# Mutating an antibody Fv against cofilin

Cofilin is a small protein that binds and severs actin filaments. The site addressed here was a largely acidic surface, formed by two helical stretches and neighbouring loops, with some exposed aromatic and aliphatic side chains. All structures and outcomes below were computed, and none was measured in an experiment.

Cofilin sequence: MEYVLLSRSGVAVADASLGAFNDLKLGKKYKFIIFKLNDSKTEIVVEETSTEQDYDAFLEKLPENDCKYAIYDFEYEIGNGEGKRSKIVFFTWSPDTAPIRAKMVYASSKDALRKALNGISTDIQGTDFSEVAYESVLETVSRGAGSH

Starting Fv: VH: DVQLQESGPSLVKPSQTLSLTCSVTGDSIKAKRWSWIRKFPGNRLEYMGFVQGESNPYYNPSLKSRISITRDTSKNQYYLDLNSVTTEDTATYYCANRSLQYWGQGTLVTVSA VL: DIVLTQSPATLSVTPGNSVSLSCRASQSIGTRLHWYQQKSHESPRLLIKYATQLLSGIPSRFSGSGSGTDFTLSINSVETEDFGMYFCQQNFNLSRTFGGGTKLEIK

Predicted complex (target, then binder):
């Protein structure tokens, strides 16, 4: 087992987390992955993987009183509906009703996970379900795709 | 599976508040999106809004100043309040889940003097 | 906001014949369009999600097609239990607009 470089907060990324991400990215095995910190807040681990295609069902995996990270393989149409693209979107879910310590630890641990996961095109910070709604993410992903 | 059931008065007087309850069984309402829809005489459907978690609810702009959607997770229920009703609010009111696949039976509310 | 226009408003058909119902969106919504059936005194029944995906338990004579702004619900060999109202509904933005409906009635 290779050691993963620790973040400023001392959080490691579990090998299973890297494996699940690569299965999504390279193998197209999953549509989305939910990540969490373990109970001791020392490691970022997989909470759930899914093949569920409904984006709004993915949103229902985000807890109302706790923080998570997530990866979603987001499909969208290019231009005037002439083609489809997919982009890997990274979510930091940090709702206002989450405990303050959880919000702080997830914010400081984000960099460790982000650096370990290559090929992510878009980051979304969500504190409210409207910020992560389909049309909001679509606008963000499409603007990034249409700009240099 | 998920079951939804509307309850509340069938007759409301103009200018009063229409208040309905949706009781959800077979799933927790936490973090999930729960909707209200109404069907007018003449078969027009209107999406009224939703609540999801502790986030601000979504309200149809045509109803924004009059509508409130709230929830009580301890009872596994969510609610519709529609203020200052008129006869134009006479409709069958439905509650439904995120995908609008599971609907309550609907409750006819008549607004009449 | 997104307006869904259904046509025709009423469609009369003899059982056994096939029909197509149209839904046009005022802007592109990709494939985020759903089709519902509603019979008298019943709640709406989801038939097709995401333009083309037939729900489990729905007869295979129902099918959906289209993307962008133009969508079609097709019923091959209409049966007597198919008469009623049909609505399209968009799931592209939060307003989740319904179309005005098409009444399918016996000729």

Numbering is sequential along each chain. In the starting model, the heavy chain lay against cofilin Glu60, Glu64 and Phe129, the light chain lay against Tyr134, Glu135 and Leu138, and both reached Asp54 and Asp56. Each mutant was compared with the parent sequence, meaning the best design so far, and its mutations were carried forward only if it replaced that parent.

## 1. Heavy-chain 54 and 55, light-chain 28

Heavy-chain Glu54 to Lys and Ser55 to Glu, with light-chain Ser28 to Asn, were predicted to be strongly deleterious. Lys54 removed a like-charge clash with cofilin Glu64, but Glu55 put an acid back beside it and gave up the serine's hydrogen bond and packing with cofilin Phe129. Both new residues bonded to Glu64 through their backbones in a shifted pose, while light-chain 28 stayed peripheral.

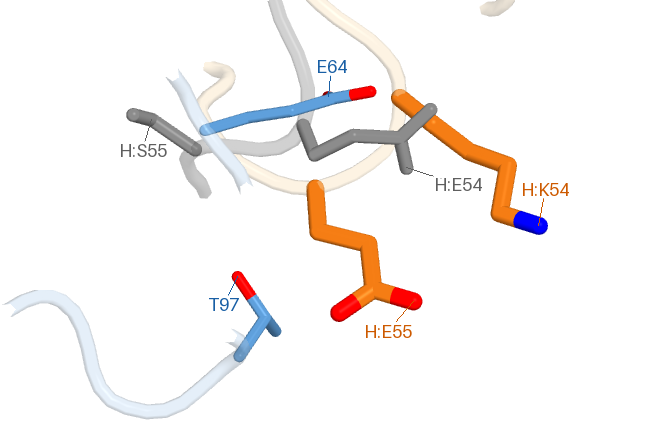
Heavy-chain Ser55 to Glu and Glu54 to Lys near cofilin Glu64 and Thr97, superposed, with old side chains gray, new ones orange and cofilin residues blue. Only one of the repeated predictions is pictured each time, with dashes for its possible hydrogen bonds; a bond that most other predictions lack is treated as absent in the text.

## 2. Heavy-chain 55, light-chain 91 and 92

With heavy-chain Ser55 to Gly and light-chain Asn91 to Tyr and Phe92 to Arg, computed binding fell sharply. No reliable complex emerged. Phe92 had rested on cofilin Tyr134 and Leu138, a hydrophobic patch that probably suited arginine poorly, although the lost serine or the bulkier residue 91 could also have mattered.

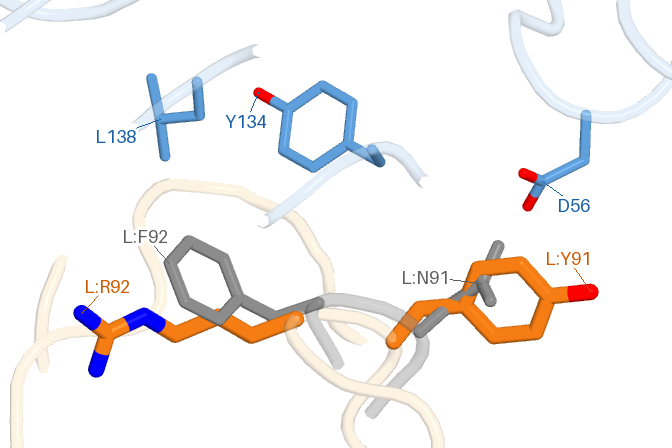
Light-chain Phe92 to Arg and Asn91 to Tyr, superposed, with cofilin Asp56, Tyr134 and Leu138.

## 3. Heavy-chain 52 and 56, light-chain 93

The mutant combining heavy-chain Gln52 to Val and Asn56 to His with light-chain Asn93 to Tyr underperformed badly in silico. Gln52 had packed against cofilin Phe129 and Asn93 against Glu135, while Asn56 only grazed Asp128. All three amides changed shape at once, and without a dependable pose the cause remained unclear.

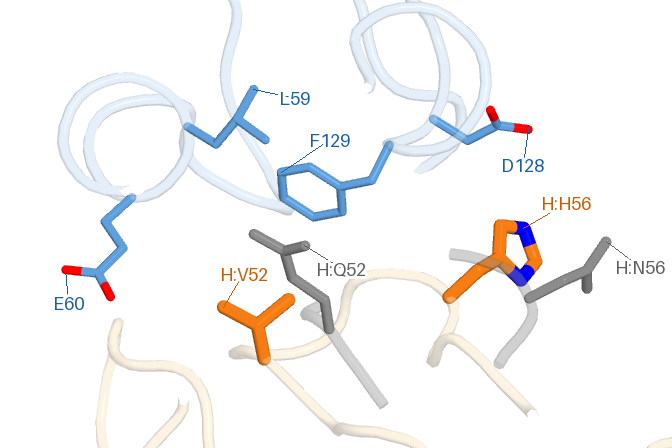
Heavy-chain Gln52 to Val and Asn56 to His, with cofilin Leu59, Glu60, Asp128 and Phe129.

## 4. Light-chain 50 and 92

Light-chain Tyr50 to Leu and Phe92 to Tyr lowered computed binding. Tyr92 kept the packing on cofilin Tyr134 and Leu138. Leu50, lacking a hydroxyl, lost the hydrogen bond to cofilin Asp54 and most of its contact there, which made it the likelier cause. A new salt bridge from light-chain Lys49 to cofilin Glu52 did not compensate.

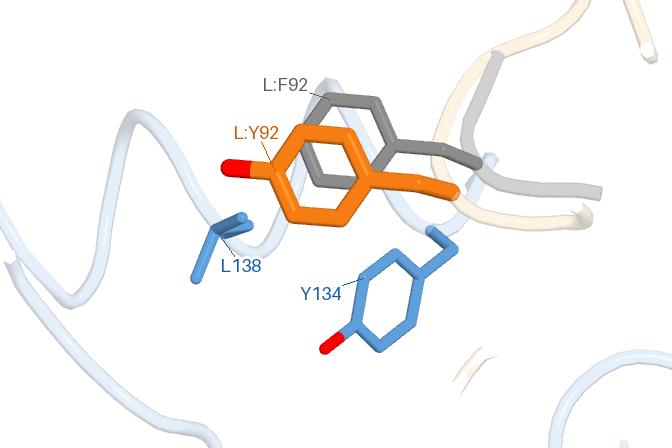
Light-chain Phe92 to Tyr beside cofilin Tyr134 and Leu138.

## 5. Heavy-chain 31, 54 and 98, light-chain 93

Heavy-chain Ala31 to Ser, Glu54 to Gln and Arg98 to Asp, plus light-chain Asn93 to Arg, were predicted to be highly deleterious. The Fv could not be placed with confidence. Arg98 in CDR-H3 had formed salt bridges with cofilin Asp54 and Glu60, so reversing its charge plausibly turned attraction into repulsion, though the other mutations were not cleared.

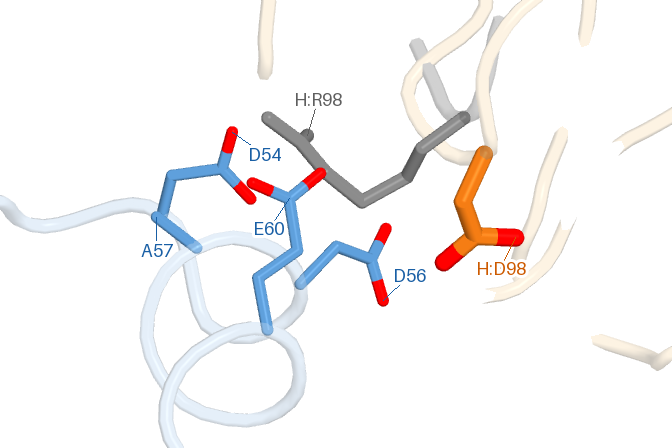
Heavy-chain Arg98 to Asp among cofilin Asp54, Asp56, Ala57 and Glu60.

## 6. Light-chain 32, 91 and 92

Computed binding dropped steeply for light-chain Arg32 to Lys, Asn91 to His and Phe92 to Met, and the pose became uncertain. Arg32 had paired with cofilin Asp56 and lain against Tyr134. Lysine kept the charge but not the flat guanidinium group, and methionine removed the ring at 92, so both partners of Tyr134 may have fitted less well.

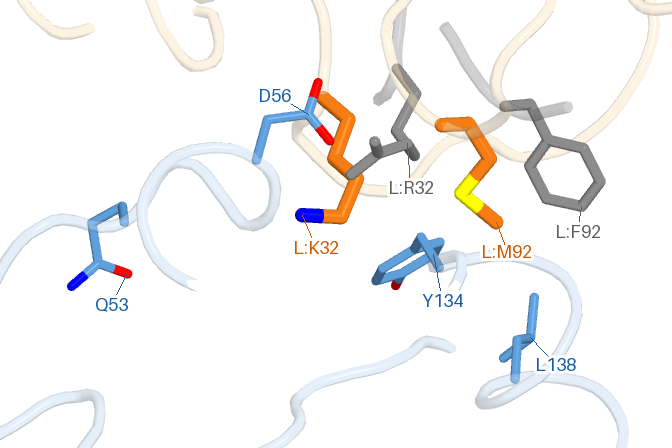
Light-chain Arg32 to Lys and Phe92 to Met, with cofilin Gln53, Asp56, Tyr134 and Leu138.

## 7. Heavy-chain 54, light-chain 32

Pairing heavy-chain Glu54 to Ser with light-chain Arg32 to Phe was predicted to be severely deleterious, and gave no trustworthy complex. Serine should have eased the repulsion from cofilin Glu64. Suspicion therefore fell more on Phe32, which could not reproduce the arginine's salt bridge to cofilin Asp56.

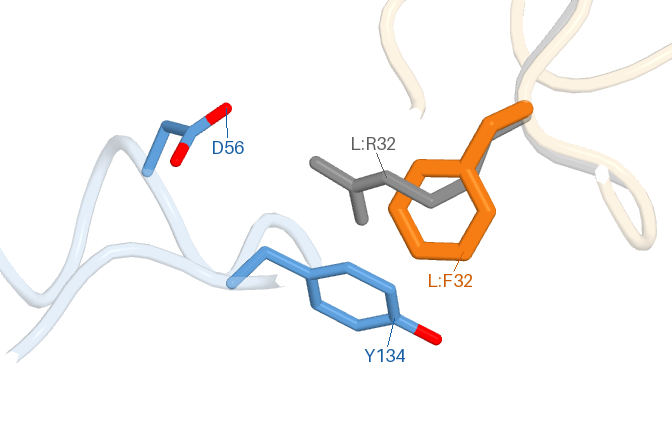
Light-chain Arg32 to Phe, superposed, with cofilin Asp56 and Tyr134.

## 8. Heavy-chain 32, light-chain 32, 91 and 92

Heavy-chain Lys32 to Leu, together with light-chain Arg32 to Leu, Asn91 to Gln and Phe92 to Leu, underperformed by a wide margin in silico. No convincing pose was found. The mutations removed positive charges beside cofilin Glu60 and Asp56, as well as the ring against Tyr134; leucines were presumably poor substitutes on so acidic a surface.

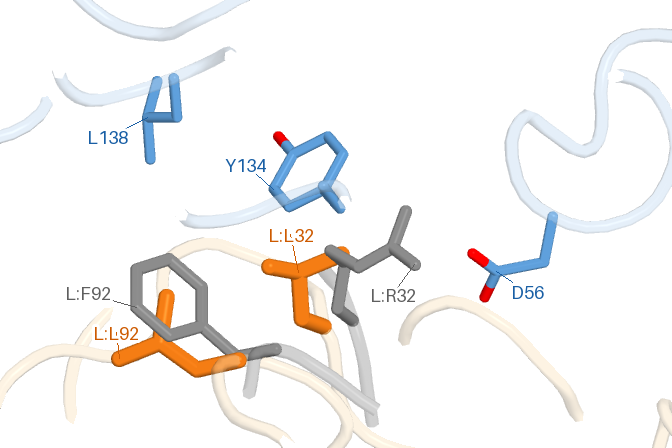
Light-chain Phe92 to Leu and Arg32 to Leu, superposed, with cofilin Asp56, Tyr134 and Leu138.

## 9. Heavy-chain 31 and 54, light-chain 31 and 92

Heavy-chain Ala31 to Asn and Glu54 to Ala, with light-chain Thr31 to Ser and Phe92 to His, raised computed binding and gave a new parent sequence. Ala54 replaced the clash with cofilin Glu64 by a backbone hydrogen bond to it, and Asn31 packed on cofilin Pro63 and bonded to the Glu64 backbone. Ser31 found cofilin Glu77, whereas the threonine had made no stable contact, and His92 moved against Glu135. Relief of repulsion probably helped, but no mutation was tested alone.

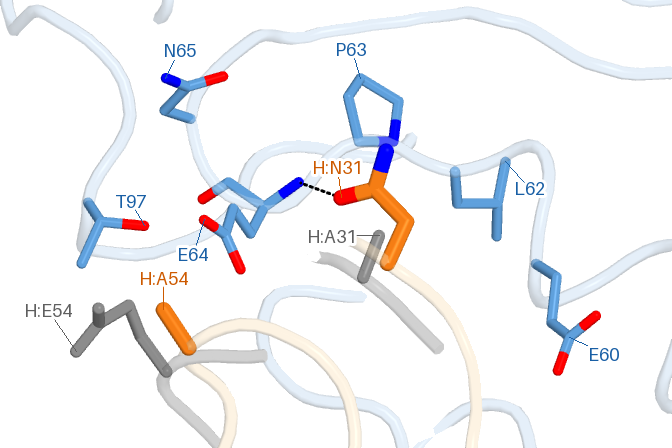
Heavy-chain Ala31 to Asn and Glu54 to Ala, with cofilin Glu60, Pro63, Glu64 and Thr97.

## 10. Heavy-chain 55 and 57

Heavy-chain Ser55 to Ala and Pro57 to Lys were predicted to be beneficial, and both were carried forward. Residue 55 traded its contacts with cofilin Phe129 for a backbone hydrogen bond to Glu64. Heavy-chain Asn56 took over from Gln52 against Phe129, and Gln52 bonded to the backbone of cofilin Leu59. Lys57 made no lasting contact, so any contribution probably came through loop flexibility or overall charge.

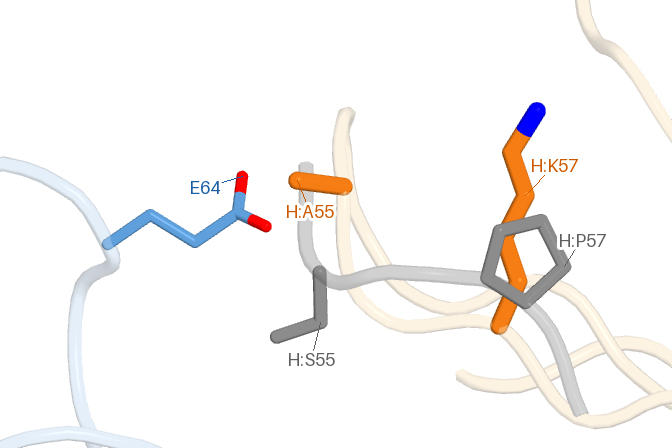
Heavy-chain Ser55 to Ala and Pro57 to Lys, superposed, with cofilin Glu64.

## 11. Heavy-chain 54 and 55, light-chain 31

Heavy-chain Ala54 to Glu and Ala55 to Asp, with light-chain Ser31 to Ala, sent computed binding far down. Glu54 kept the backbone bond to cofilin Glu64, but Asp55 lost it and placed a like charge alongside. Ala31 had no hydroxyl for cofilin Glu77. These changes apparently outweighed a salt bridge from heavy-chain Arg71 to Glu64.

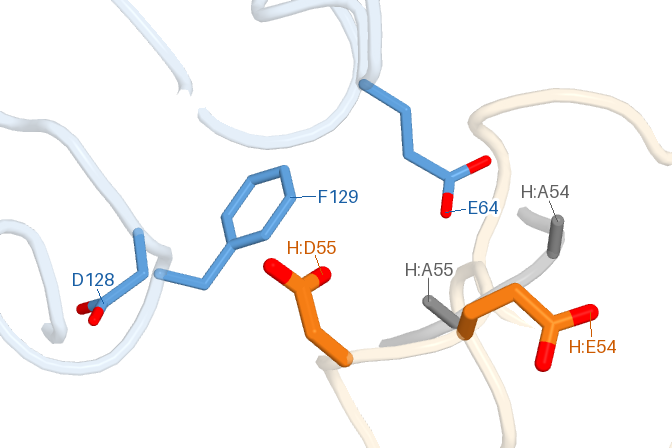
Heavy-chain Ala55 to Asp and Ala54 to Glu, with cofilin Glu64, Asp128 and Phe129.

## 12. Heavy-chain 54, light-chain 31 and 32

The combination of heavy-chain Ala54 to Val with light-chain Ser31 to Asp and Arg32 to Lys underperformed in silico. Val54 preserved the backbone bond to cofilin Glu64, which pointed towards the light chain. There, Asp31 lost the bond to cofilin Glu77, Lys32 only brushed Tyr134, and Tyr50 no longer bonded to cofilin Asp54.

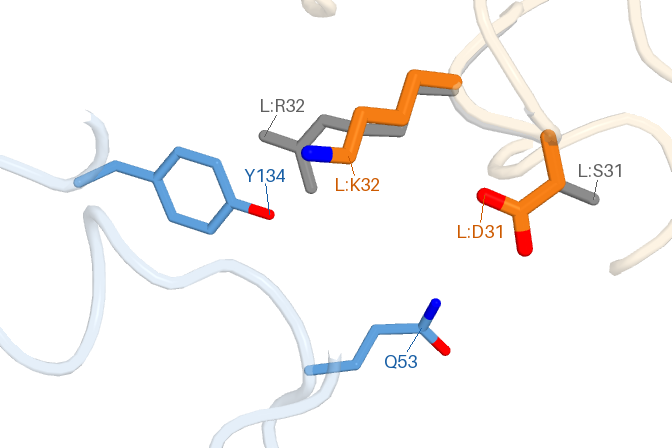
Light-chain Ser31 to Asp and Arg32 to Lys, superposed, with cofilin Gln53 and Tyr134.

## 13. Heavy-chain 33, 53 and 98, light-chain 31

Heavy-chain Arg33 to Trp, Gly53 to Tyr and Arg98 to Leu, plus light-chain Ser31 to Thr, were predicted to be strongly deleterious. In a displaced pose, Trp33 packed on cofilin Leu59, Glu60 and Phe129, and Tyr53 on Glu64, Pro95 and Thr97. However, both arginines' salt bridges disappeared, as did the bonds from heavy-chain Ala54 to Glu64 and light-chain 31 to Glu77. The added packing seemingly could not repay those polar losses.

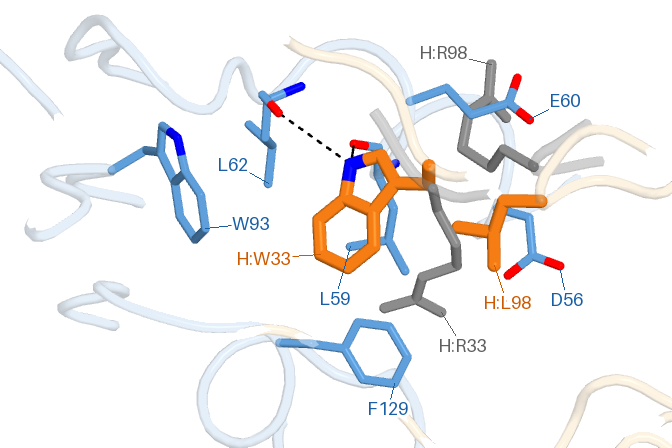
Heavy-chain Arg98 to Leu and Arg33 to Trp, superposed, with cofilin Asp56, Leu59, Glu60, Trp93 and Phe129.

## 14. Heavy-chain 32 and 56, light-chain 93

For heavy-chain Lys32 to Arg and Asn56 to Val with light-chain Asn93 to Gly, computed binding went down greatly, leaving no well-defined pose. Lys32 had lain against cofilin Glu60 and Asn56 against Phe129, while Asn93 scarcely reached Glu135. Those contacts did not explain a loss of this size.

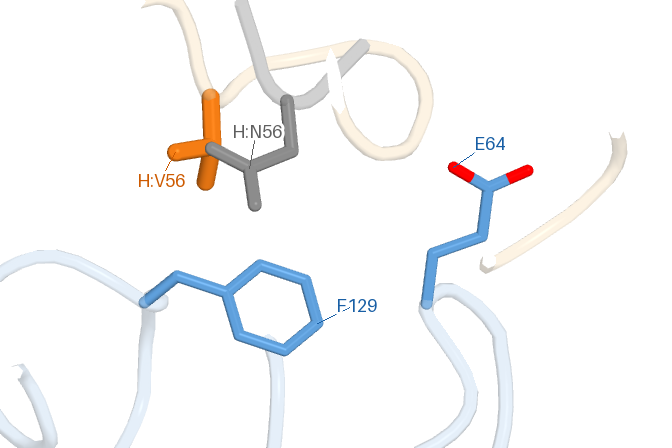
Heavy-chain Asn56 to Val near cofilin Glu64 and Phe129.

## 15. Heavy-chain 33, light-chain 94 and 95

Heavy-chain Arg33 to Leu with light-chain Leu94 to Ile and Ser95 to Leu outperformed the parent sequence in silico and replaced it. Leu33 surrendered a salt bridge to cofilin Asp56 but kept its backbone bond to Glu60 and packed on Phe129, as did heavy-chain Phe50 and Gln52. Where Leu94 had made no steady contact, Ile94 packed on cofilin Phe129, Ala133 and Glu135, with a backbone bond to the last. Leu95 stayed out of contact. Enclosing Phe129 from both chains was the likely gain.

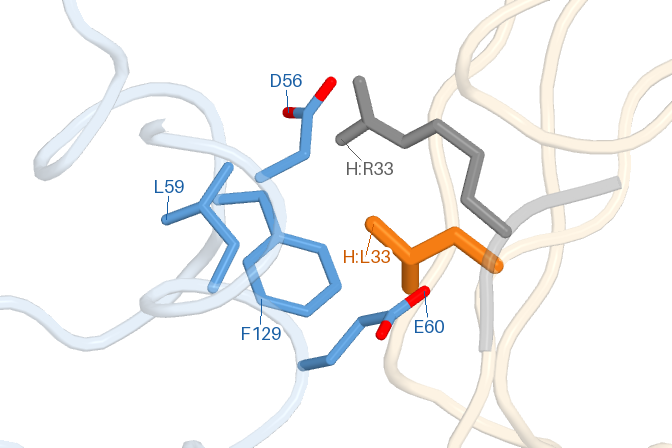
Heavy-chain Arg33 to Leu, with cofilin Asp56, Leu59, Glu60 and Phe129.

## 16. Heavy-chain 54 to 56, light-chain 52

Heavy-chain Ala54 to Pro, Ala55 to Thr and Asn56 to Leu, with light-chain Thr52 to Ser, were predicted to be very deleterious. All three heavy-chain residues lost their backbone bonds to cofilin Glu64; proline has no amide hydrogen to donate. Leu56 still touched cofilin Phe129, but the pose moved and heavy-chain Leu33 and Phe50 left that ring. Light-chain 52 remained outside the interface.

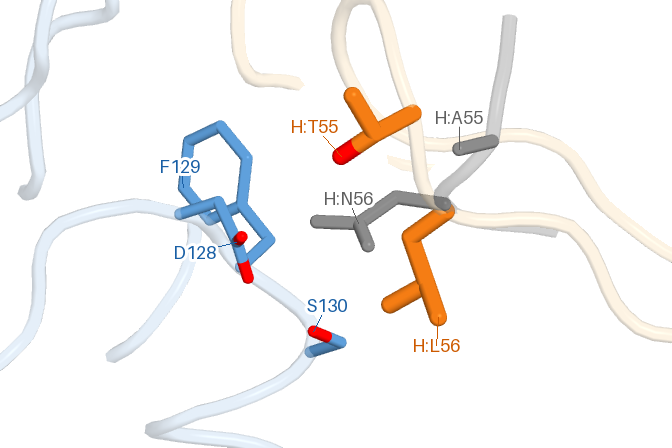
Heavy-chain Asn56 to Leu and Ala55 to Thr, superposed, with cofilin Asp128, Phe129 and Ser130.

## 17. Light-chain 31 and 94

Light-chain Ser31 to Leu and Ile94 to Gly cut computed binding substantially. Leu31 could not bond to cofilin Glu77, and Gly94 lost the packing on Phe129, Ala133 and Glu135. The Fv shifted, and heavy-chain Leu33 and Phe50 also parted from Phe129, suggesting that these contacts supported one another.

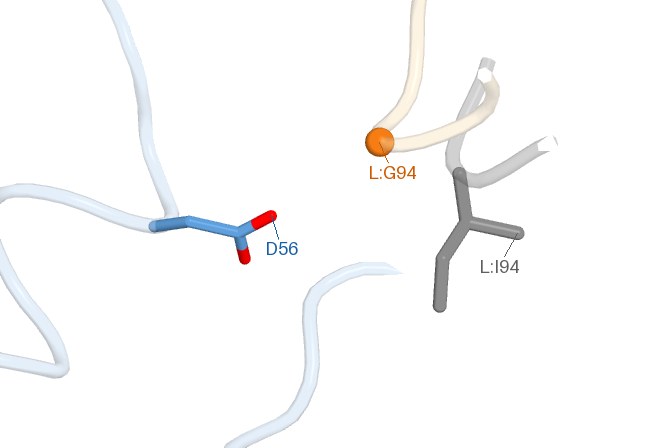
Light-chain Ile94 to Gly, superposed, with cofilin Asp56.

## The resulting design and what cofilin asks of a binder

The best design was mutant 15, which included the mutations of mutants 9 and 10. It far outperformed the starting Fv in silico, with a confidently modelled interface.

Final Fv: VH: DVQLQESGPSLVKPSQTLSLTCSVTGDSIKNKLWSWIRKFPGNRLEYMGFVQGAANKYYNPSLKSRISITRDTSKNQYYLDLNSVTTEDTATYYCANRSLQYWGQGTLVTVSA VL: DIVLTQSPATLSVTPGNSVSLSCRASQSIGSRLHWYQQKSHESPRLLIKYATQLLSGIPSRFSGSGSGTDFTLSINSVETEDFGMYFCQQNHNILRTFGGGTKLEIK

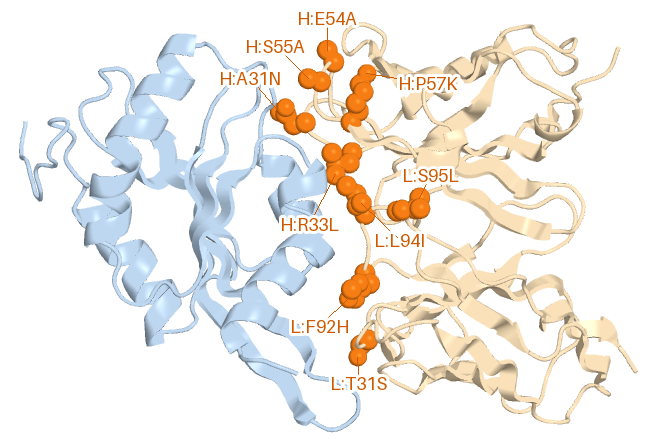
The final complex, with cofilin pale blue, the Fv pale orange and side chains that differ from the start as orange spheres.

Because the mutations came in groups, preferences at single positions were inferences. Around cofilin Glu64, the predictions favored small, neutral alanines at heavy-chain 54 and 55 and asparagine at 56, all bonding through their backbones. Around cofilin Phe129, they favored a hydrophobic enclosure of heavy-chain Leu33 and Phe50 and light-chain Ile94, edged by heavy-chain Gln52 and Asn56.

For the other acids, the models favored cations and hydroxyls: heavy-chain Arg98 and light-chain Arg96 at cofilin Asp56, heavy-chain Lys32 beside Glu60, light-chain Tyr50 at Asp54 and light-chain Ser31 at Glu77. Cofilin Tyr134 was best served by the flat groups of light-chain Arg32 and His92, the latter also covering Leu138, with light-chain Asn93 against Glu135.

The predictions disfavored acids at heavy-chain 54, 55 and 98, proline in the turn facing Glu64, replacements for light-chain Arg32 or Ser31, and bulky aromatics added at the expense of polar contacts. Trading a charge for a hydrophobic side chain was favored only at heavy-chain 33, where leucine reached Phe129 while Arg98 stayed in place.